The target is a DUF3144 domain-containing protein from Cellvibrionaceae.

Target sequence: MTNRDEELFWNLVDQFIQQANTACEEIDPGVVSASLLNAAARFNAFVVATSSLDRKEYIEEMDSSLNYLTGRYREILRDNLEDYREHYKEYIRADEKE

Starting minibinder sequence: SSELSLEDLAKLFIEGGEEILRELLEEAISSGDKGYAERLYRRLSIVYFFMLEKASKDPKVRKALEAIAEVMEALKEMLAQ

A model of the two together, with the target as the first chain:
């Protein structure tokens, strides 16, 4: 439940990123990026639905679930955009000469 | 309806809702309602892992997640019986 659970979580995140990077070898990165968000939304809806007692409760909690999950995504995305801003040259290699 | 929403759980845990966490756990144990315990575990898990990235930068969030993790472990032990 401890540091091991967190390690498994981050390893899984890394595995998804590796799969996306591999896909980018043959597929436009914009398409891959949009596909990831669609997949996450679909699976998140499944997880929320399986945490609900029944259809009535799921419907009653849909707005709360949407607000929570989109708010968390917004903050996670913001943190990652800031990380890329801070380490831009390290993460993004310039191919052309100045 | 009678169960707390994801937003409610997230707010309670971050804002020092440890007593409410203990009450939820005690209700699950005393009732023996494994369905309730499973749903509570799932909701806490969602809150926990979606907040995990924020915990790396905020010690208050880390402390709240540790309290949630203790409740999740107790629920998992109950469900394993």
């Amino acid at each position: 439940m401890t540091n091991r659970d967190e390690e498994l979580f981050w390893n899984l995140v890394d595995q998804f990123i590796q799969q996306a990077n591999t896909a980018c070898e043959e597929i436009d990165p914009g398409v891959v990026s949009a596909s990831l968000l669609n997949a996450a939304a679909r699976f998140n809806a499944f997880v929320v639905a399986t945490s609900s007692l029944d259809r009535k409760e799921y419907i009653e909690e849909m707005d709360s679930s949407l607000n929570y999950l989109t708010g968390r995504y917004r903050e996670i995305l913001r943190d990652n955009l800031e990380d890329y801003r801070e380490h831009y040259k390290e993460y993004i290699r310039a191919d052309e000469k100045e | 309806s009678s169960e707390l929403s994801l937003e409610d759980l997230a707010k309670l845990f971050i804002e020092g809702g440890e007593e409410i966490l203990r009450e939820l756990l005690e209700e699950a144990i005393s009732s023996g309602d494994k369905g309730y315990a499973e749903r509570l575990y799932r909701r806490l898990s969602i809150v926990y892992f979606f907040m995990l990235e924020k915990a790396s930068k905020d010690p208050k969030v880390r402390k709240a997640l540790e309290a949630i993790a203790e409740v999740m472990e107790a629920l998992k032990e109950m469900l394993a019986q």

All structures and binding changes described here are computational predictions, unconfirmed by measurement.

Trial 1 makes the binder replacements Y48->Q, L52->A and K54->R in helix 3 and R62->K in helix 4. The starting design has no reliable placement on the target, so its residues have no assignable contacts. The combination is predicted to be deleterious and is dropped. The variant cannot be placed reliably either, which leaves the result unexplained.

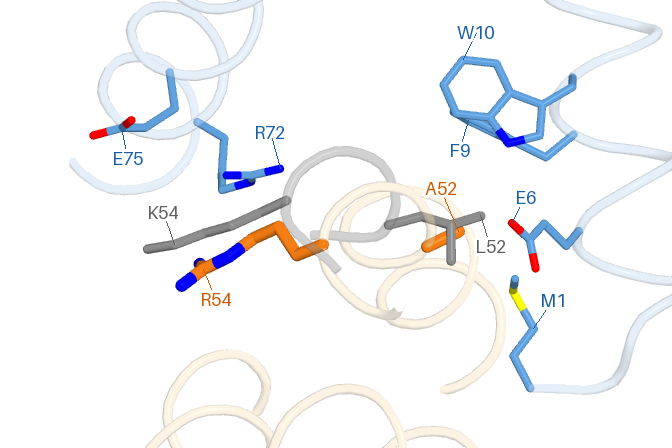
Binder L52->A and K54->R are shown with target E6, F9, W10, R72 and E75, with old side chains gray, new ones orange and target residues blue. In every panel, a dashed line is a polar contact in that particular model; the text counts only contacts that most of the models share.

Trial 2 returns to the starting design with E3->L in the N-terminal loop and F49->D, F50->I and K57->R in helix 3. This variant is predicted to bind worse. Its position remains uncertain, so the loss of two aromatic rings is only a possible cause.

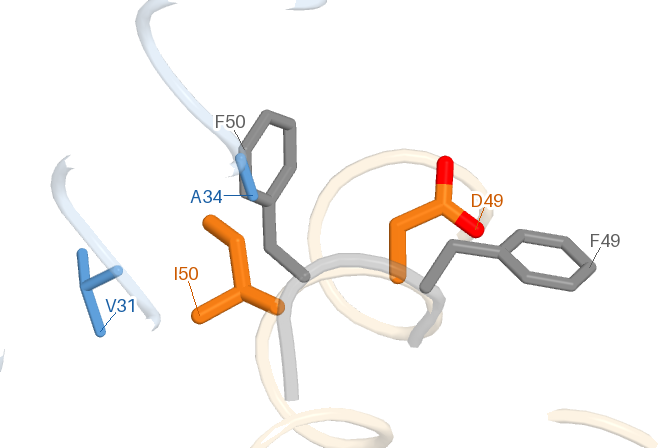
Binder F50->I and F49->D are shown with target V31 and A34, with the old binder superimposed on the new pose.

Trial 3 tests R42->H alone, at a helix 3 position with no established partner. The replacement is predicted to be neutral and is not kept. The histidine only grazes target S51, probably too lightly to matter.

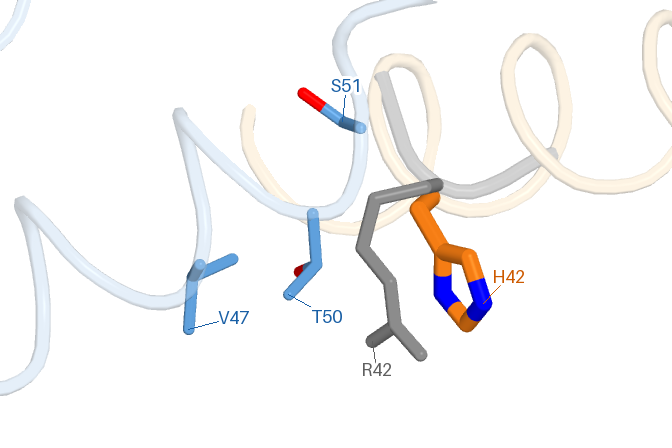
Binder R42->H is shown with target V47, T50 and S51.

Trial 4 combines S1->L and E3->H in the N-terminal loop with F49->L in helix 3 and R62->Q in helix 4, again without known starting contacts. The set is predicted to be deleterious. No dependable binding geometry emerges to suggest why.

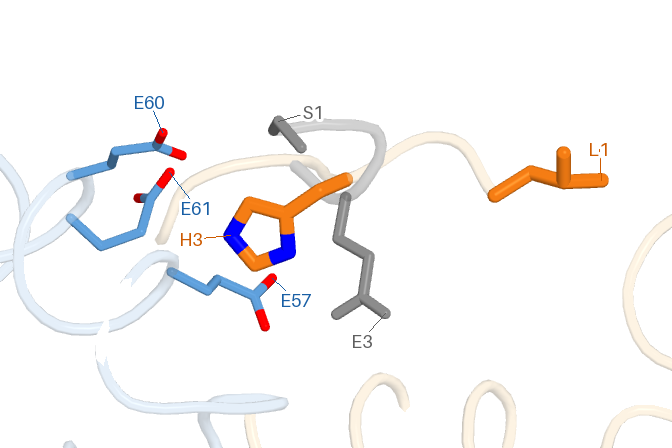
Binder E3->H and S1->L appear with target E57, E60 and E61.

Trial 5 reverses a charge in helix 3 with K54->D, where the lysine's partners are undefined. The change is predicted to be neutral and is set aside. The aspartate forms a salt bridge with target R72 but lies near target D79, so attraction and repulsion may cancel.

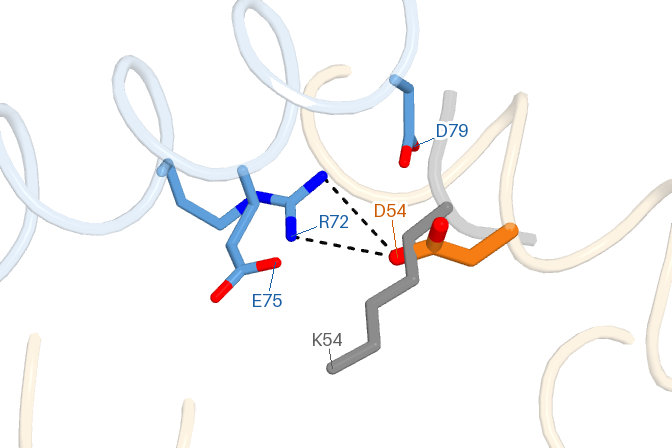
Binder K54->D is drawn with target R72, E75 and D79.

Trial 6 introduces two aromatic residues, E53->Y in helix 3 and A69->W in helix 4, at positions with no assigned contacts. The pair is predicted to be neutral, and the starting design stays. The binder still lacks a settled orientation from which to read any interaction.

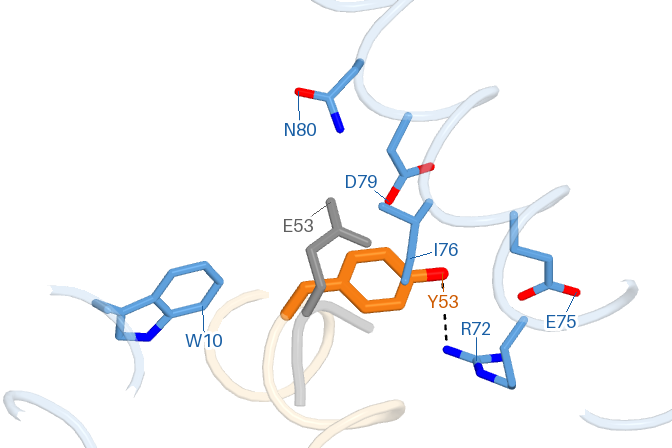
Binder E53->Y is shown with target residues including W10, R72, I76 and D79.

Trial 7 makes the helix 3 replacement M51->E, exchanging a hydrophobic side chain of undefined contacts for an acidic one. The variant is predicted to bind better and becomes the best design so far. The glutamate accepts a hydrogen bond from target Y68 and lies against target R72, with which it forms a salt bridge. A carboxylate can satisfy a tyrosine hydroxyl and an arginine together, which plausibly helps fix the binder in one orientation.

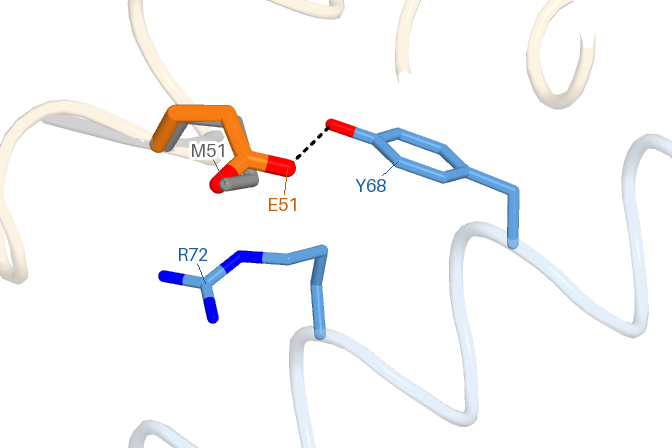
Binder M51->E is shown with target Y68 and R72.

Trial 8 adds E3->Y in the loop, L6->F in helix 1, and R42->N and F49->G in helix 3. Beforehand, binder E3 sits near the like-charged target E57, and L6 rests on target S65 and Y68. Binder R42 hydrogen-bonds to target T50 and touches target S51, while F49 covers target D5 and F9. The set is predicted to be deleterious and is discarded. Binder F6 keeps the leucine's partners, but N42 loses the bonds to target T50 and G49 hardly reaches target F9. These losses, and glycine's low helix propensity, could all contribute.

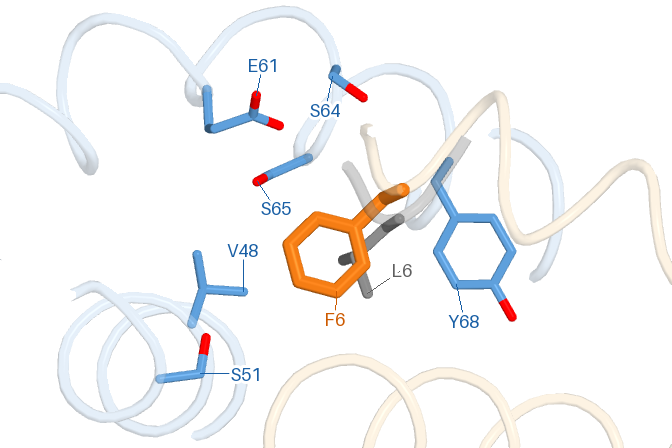
Binder L6->F appears with target residues including S64, S65 and Y68.

Trial 9 tests K11->Q in helix 1, where the lysine has no persistent contact with the target. It is predicted to be neutral and is not retained. The glutamine makes no lasting contact either, as expected of a position outside the interface.

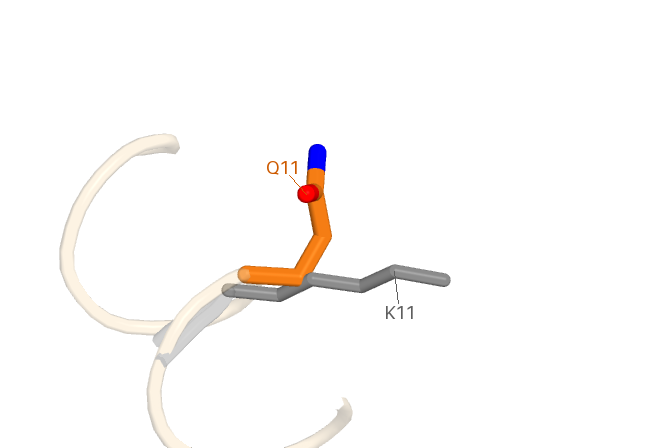
Binder K11->Q is shown with no target residue near enough to draw.

Trial 10 makes S1->D in the loop, L12->A in helix 1, and R43->K and E51->N in helix 3. Binder S1 brushes target E57 and E60, and L12 has no steady partner. Binder R43 bonds to the backbone of target S51 and pairs with target E57 and E61, while E51 holds target Y68 and R72. The variant is predicted to bind far worse and no longer has a reliable placement. Asparagine cannot form the salt bridge at position 51, and lysine offers fewer hydrogen bonds than arginine, so two anchors may weaken at once.

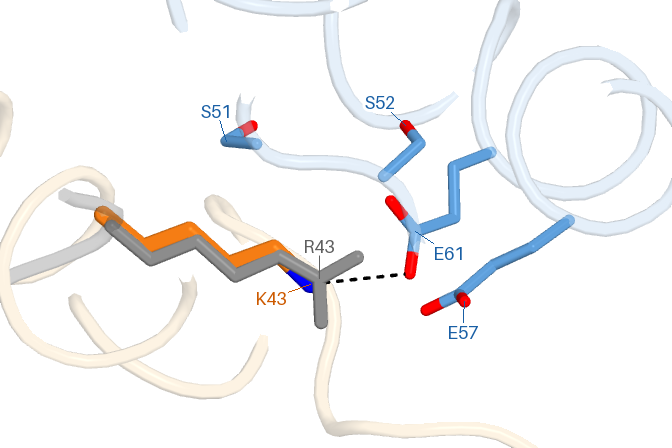
Binder R43->K is drawn with target S51, S52, E57 and E61.

Trial 11 changes two helix 3 lysines, K54->E and K57->M. Binder K54 pairs with target E75 while lying against the like-charged target R72, and K57 pairs with target D79. The replacements are predicted to be deleterious, so both lysines stay. In the variant, both salt bridges vanish, E54 approaches the acidic target D79, and binder E53 loses its bridge to target R72. This acidic edge of the target appears to prefer positive partners, although neither lysine is tested alone here.

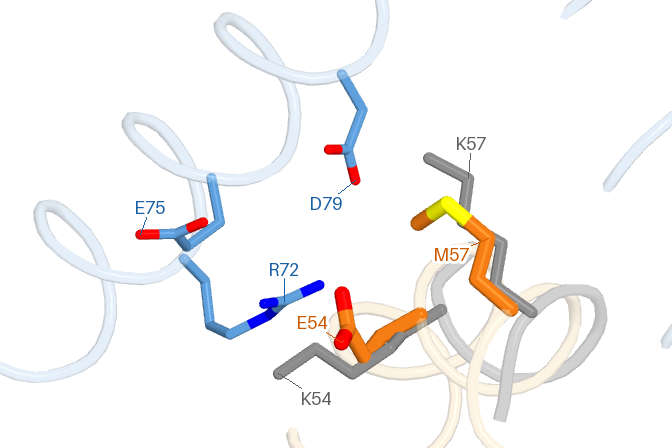
Binder K54->E and K57->M are shown with target R72, E75 and D79.

Trial 12 makes R39->T in helix 3, where the arginine lies along target S51, S52 and L53. The effect is predicted to be neutral, and the arginine is kept. Threonine only skims target S51 and L53, but binder E7 gains contacts with target S64 and N67, which may compensate.

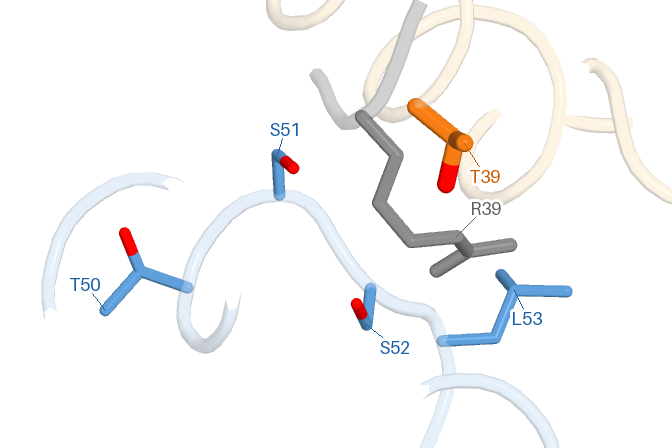
Binder R39->T appears with target T50, S51, S52 and L53.

Trial 13 tests R62->W in helix 4, where the arginine forms a salt bridge with target E6. The variant is predicted to bind worse than the best design so far. Tryptophan makes only glancing contact with that glutamate, suggesting that bulk cannot substitute for a complementary charge here.

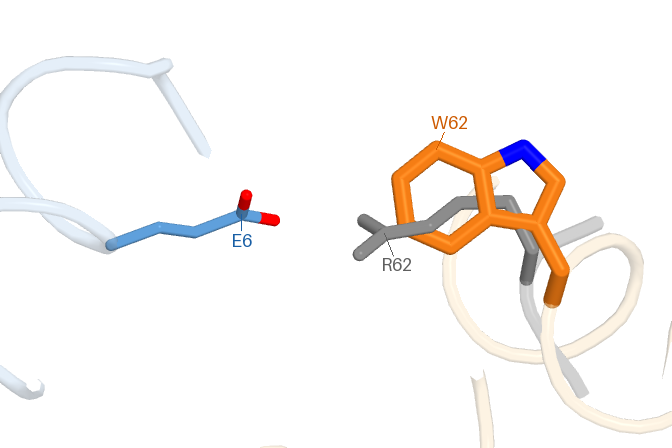
Binder R62->W is shown with target E6.

Trial 14 pairs F50->Q with K54->I in helix 3. The binder's F50 ring nestles against target Y68, L69 and R72, and K54 bridges to target E75. Together the replacements are predicted to be deleterious. Glutamine touches the same three residues and isoleucine rests on target E75, but the salt bridges from binder positions 53 and 54 are lost. A polar amide probably suits this largely hydrophobic patch less well than a ring, though the lost charge pairs could equally account for the result.

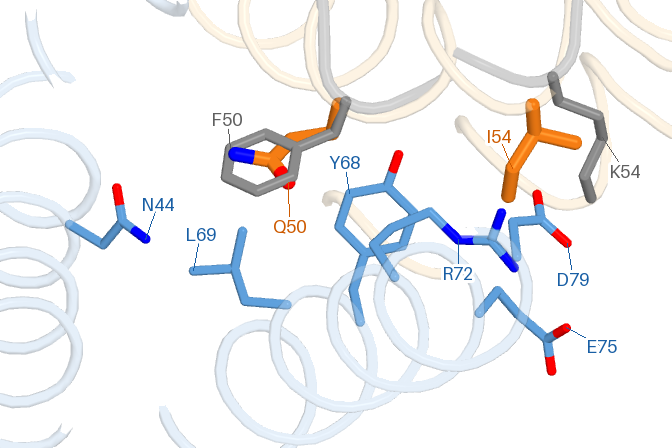
Binder F50->Q and K54->I are drawn with target residues including Y68, L69, R72 and E75.

Trial 15 combines E3->Y in the loop with L6->K, E53->K and E73->K in helices 1, 3 and 4. Binder E3 lies near target E57, and L6 rests on target S65 and Y68. Binder E53 touches target W10 and D79 and pairs with target R72, while E73 meets target M1 near target D5. The set is predicted to be deleterious. Of the new residues, only K6 keeps even a faint contact, with target S64 and N67, and binder E7 loses contacts with target S64 and Y68. The lost packing and salt bridge seem to outweigh any relief of repulsion between acids.

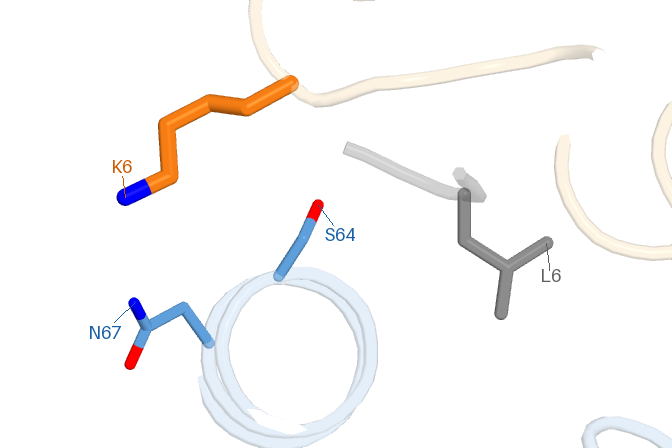
Binder L6->K is shown with target S64 and N67, with the old binder superimposed on the new pose.

Trial 16 makes L4->I in the loop and E53->D in helix 3. Binder L4 has no stable partner, whereas E53 touches target W10, pairs with target R72 and presses against the like-charged target D79. The pair is predicted to be beneficial, and both replacements are carried forward. Aspartate keeps the first two interactions and, though still near target D79, no longer presses on it. Binder E51 also settles against target Y68. The shorter acid may ease repulsion, but an indirect contribution from I4, which stays off the target, cannot be excluded.

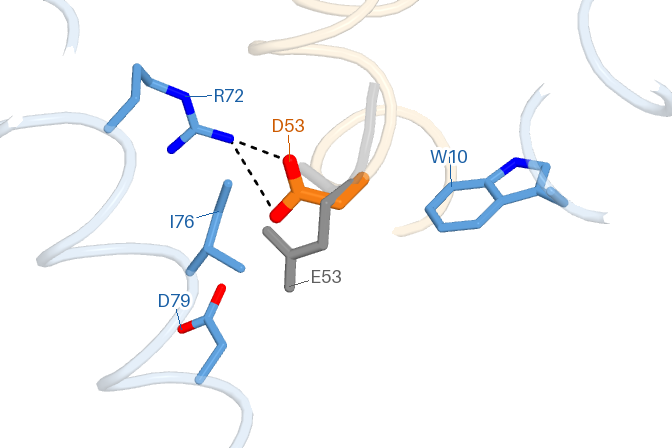
Binder E53->D appears with target W10, R72, I76 and D79.

Trial 17 tests S56->R at a helix 3 position with no sustained target contact. It is predicted to be neutral and is not adopted. The arginine finds no partner, and a new hydrogen bond from binder E73 to the backbone of target M1 apparently adds little.

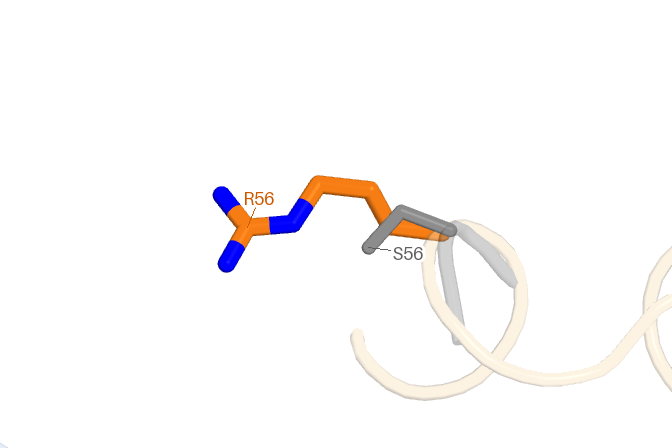
Binder S56->R is shown with no target residue in drawing range.

Trial 18 makes A10->G in helix 1, I14->H in a loop, and G35->D and L52->M in helix 3. Binder A10 contacts target Y68, L52 lies on target E6, F9 and W10, and the other two have no steady partners. The variant is predicted to bind better and becomes the best design so far. Binder D35 now meets target L53, while G10 scarcely reaches target Y68 and M52 gives up target W10. Elsewhere, binder R39 gains a salt bridge to target E57, R43 bonds to target S52, E7 trades a hydrogen bond to target S64 for one to target N67, and E3 no longer sits near target E57. A better fit around this target loop may explain the gain, but no single replacement can be credited.

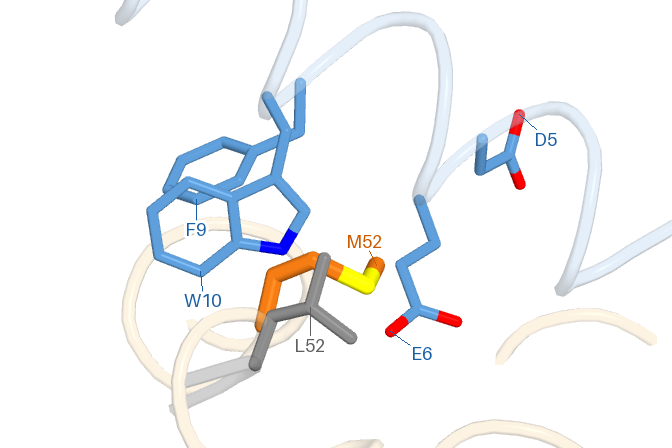
Binder L52->M is drawn with target D5, E6, F9 and W10.

Trial 19 makes E7->D in helix 1, F50->Y and E51->R in helix 3, and R62->E in helix 4. Binder E7 engages target S64 and N67, F50 and E51 share target Y68 and R72, and R62 bonds to target N3 and E6. The set is predicted to be strongly deleterious and is rejected. Binder D7 and Y50 preserve most contacts, and the tyrosine adds a hydrogen bond to target N44. However, R51 now faces the positive target R72, E62 disengages, and binder R43 loses its bridge to target E61. The two charge reversals are the likeliest causes, in line with trials 7 and 13.

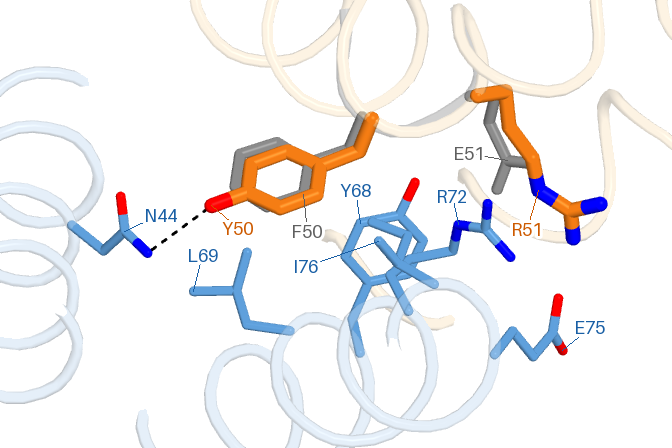
Binder F50->Y and E51->R are shown with target residues including N44, Y68, L69 and R72.

The best design overall comes from trial 18 and carries L4->I, A10->G, I14->H, G35->D, M51->E, L52->M and E53->D. It is predicted to bind far better than the starting design, through a confidently modelled interface.

Final sequence: SSEISLEDLGKLFHEGGEEILRELLEEAISSGDKDYAERLYRRLSIVYFFEMDKASKDPKVRKALEAIAEVMEALKEMLAQ

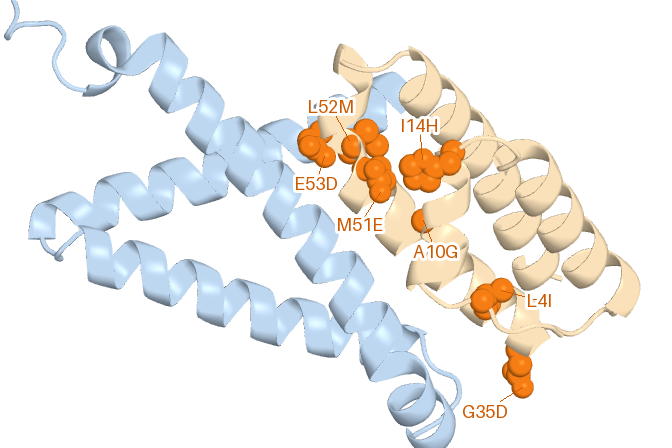
The whole final complex is shown with the target pale blue, the binder pale orange and side chains that differ from the start as orange spheres.

The predictions favor a binder whose helix 3 centres on target Y68 and R72. The clearest preference is for glutamate at binder position 51, which engages both. Around it, the favored design places aromatic F50 against target Y68, L69 and R72, aromatic F49 and hydrophobic M52 against target F9, and the short acid D53 by target W10 and R72. From helix 1, hydrophobic L6 covers target Y68 and polar E7 bonds to target S64 and N67. These supporting preferences are less certain because they come from combined replacements.

At the margins, the predictions favor positive side chains facing the target's acids: binder R39 and R43 at the target E57 and E61 patch, K54 and K57 opposite target E75 and D79, and R62 opposite target E6, the last supported by a single replacement. They argue against removing or reversing the charges at binder positions 51 and 62, giving up both lysines, or putting small or polar residues at positions 6, 49 and 50. Little is expected from changing positions such as 11 and 56, which do not engage the target.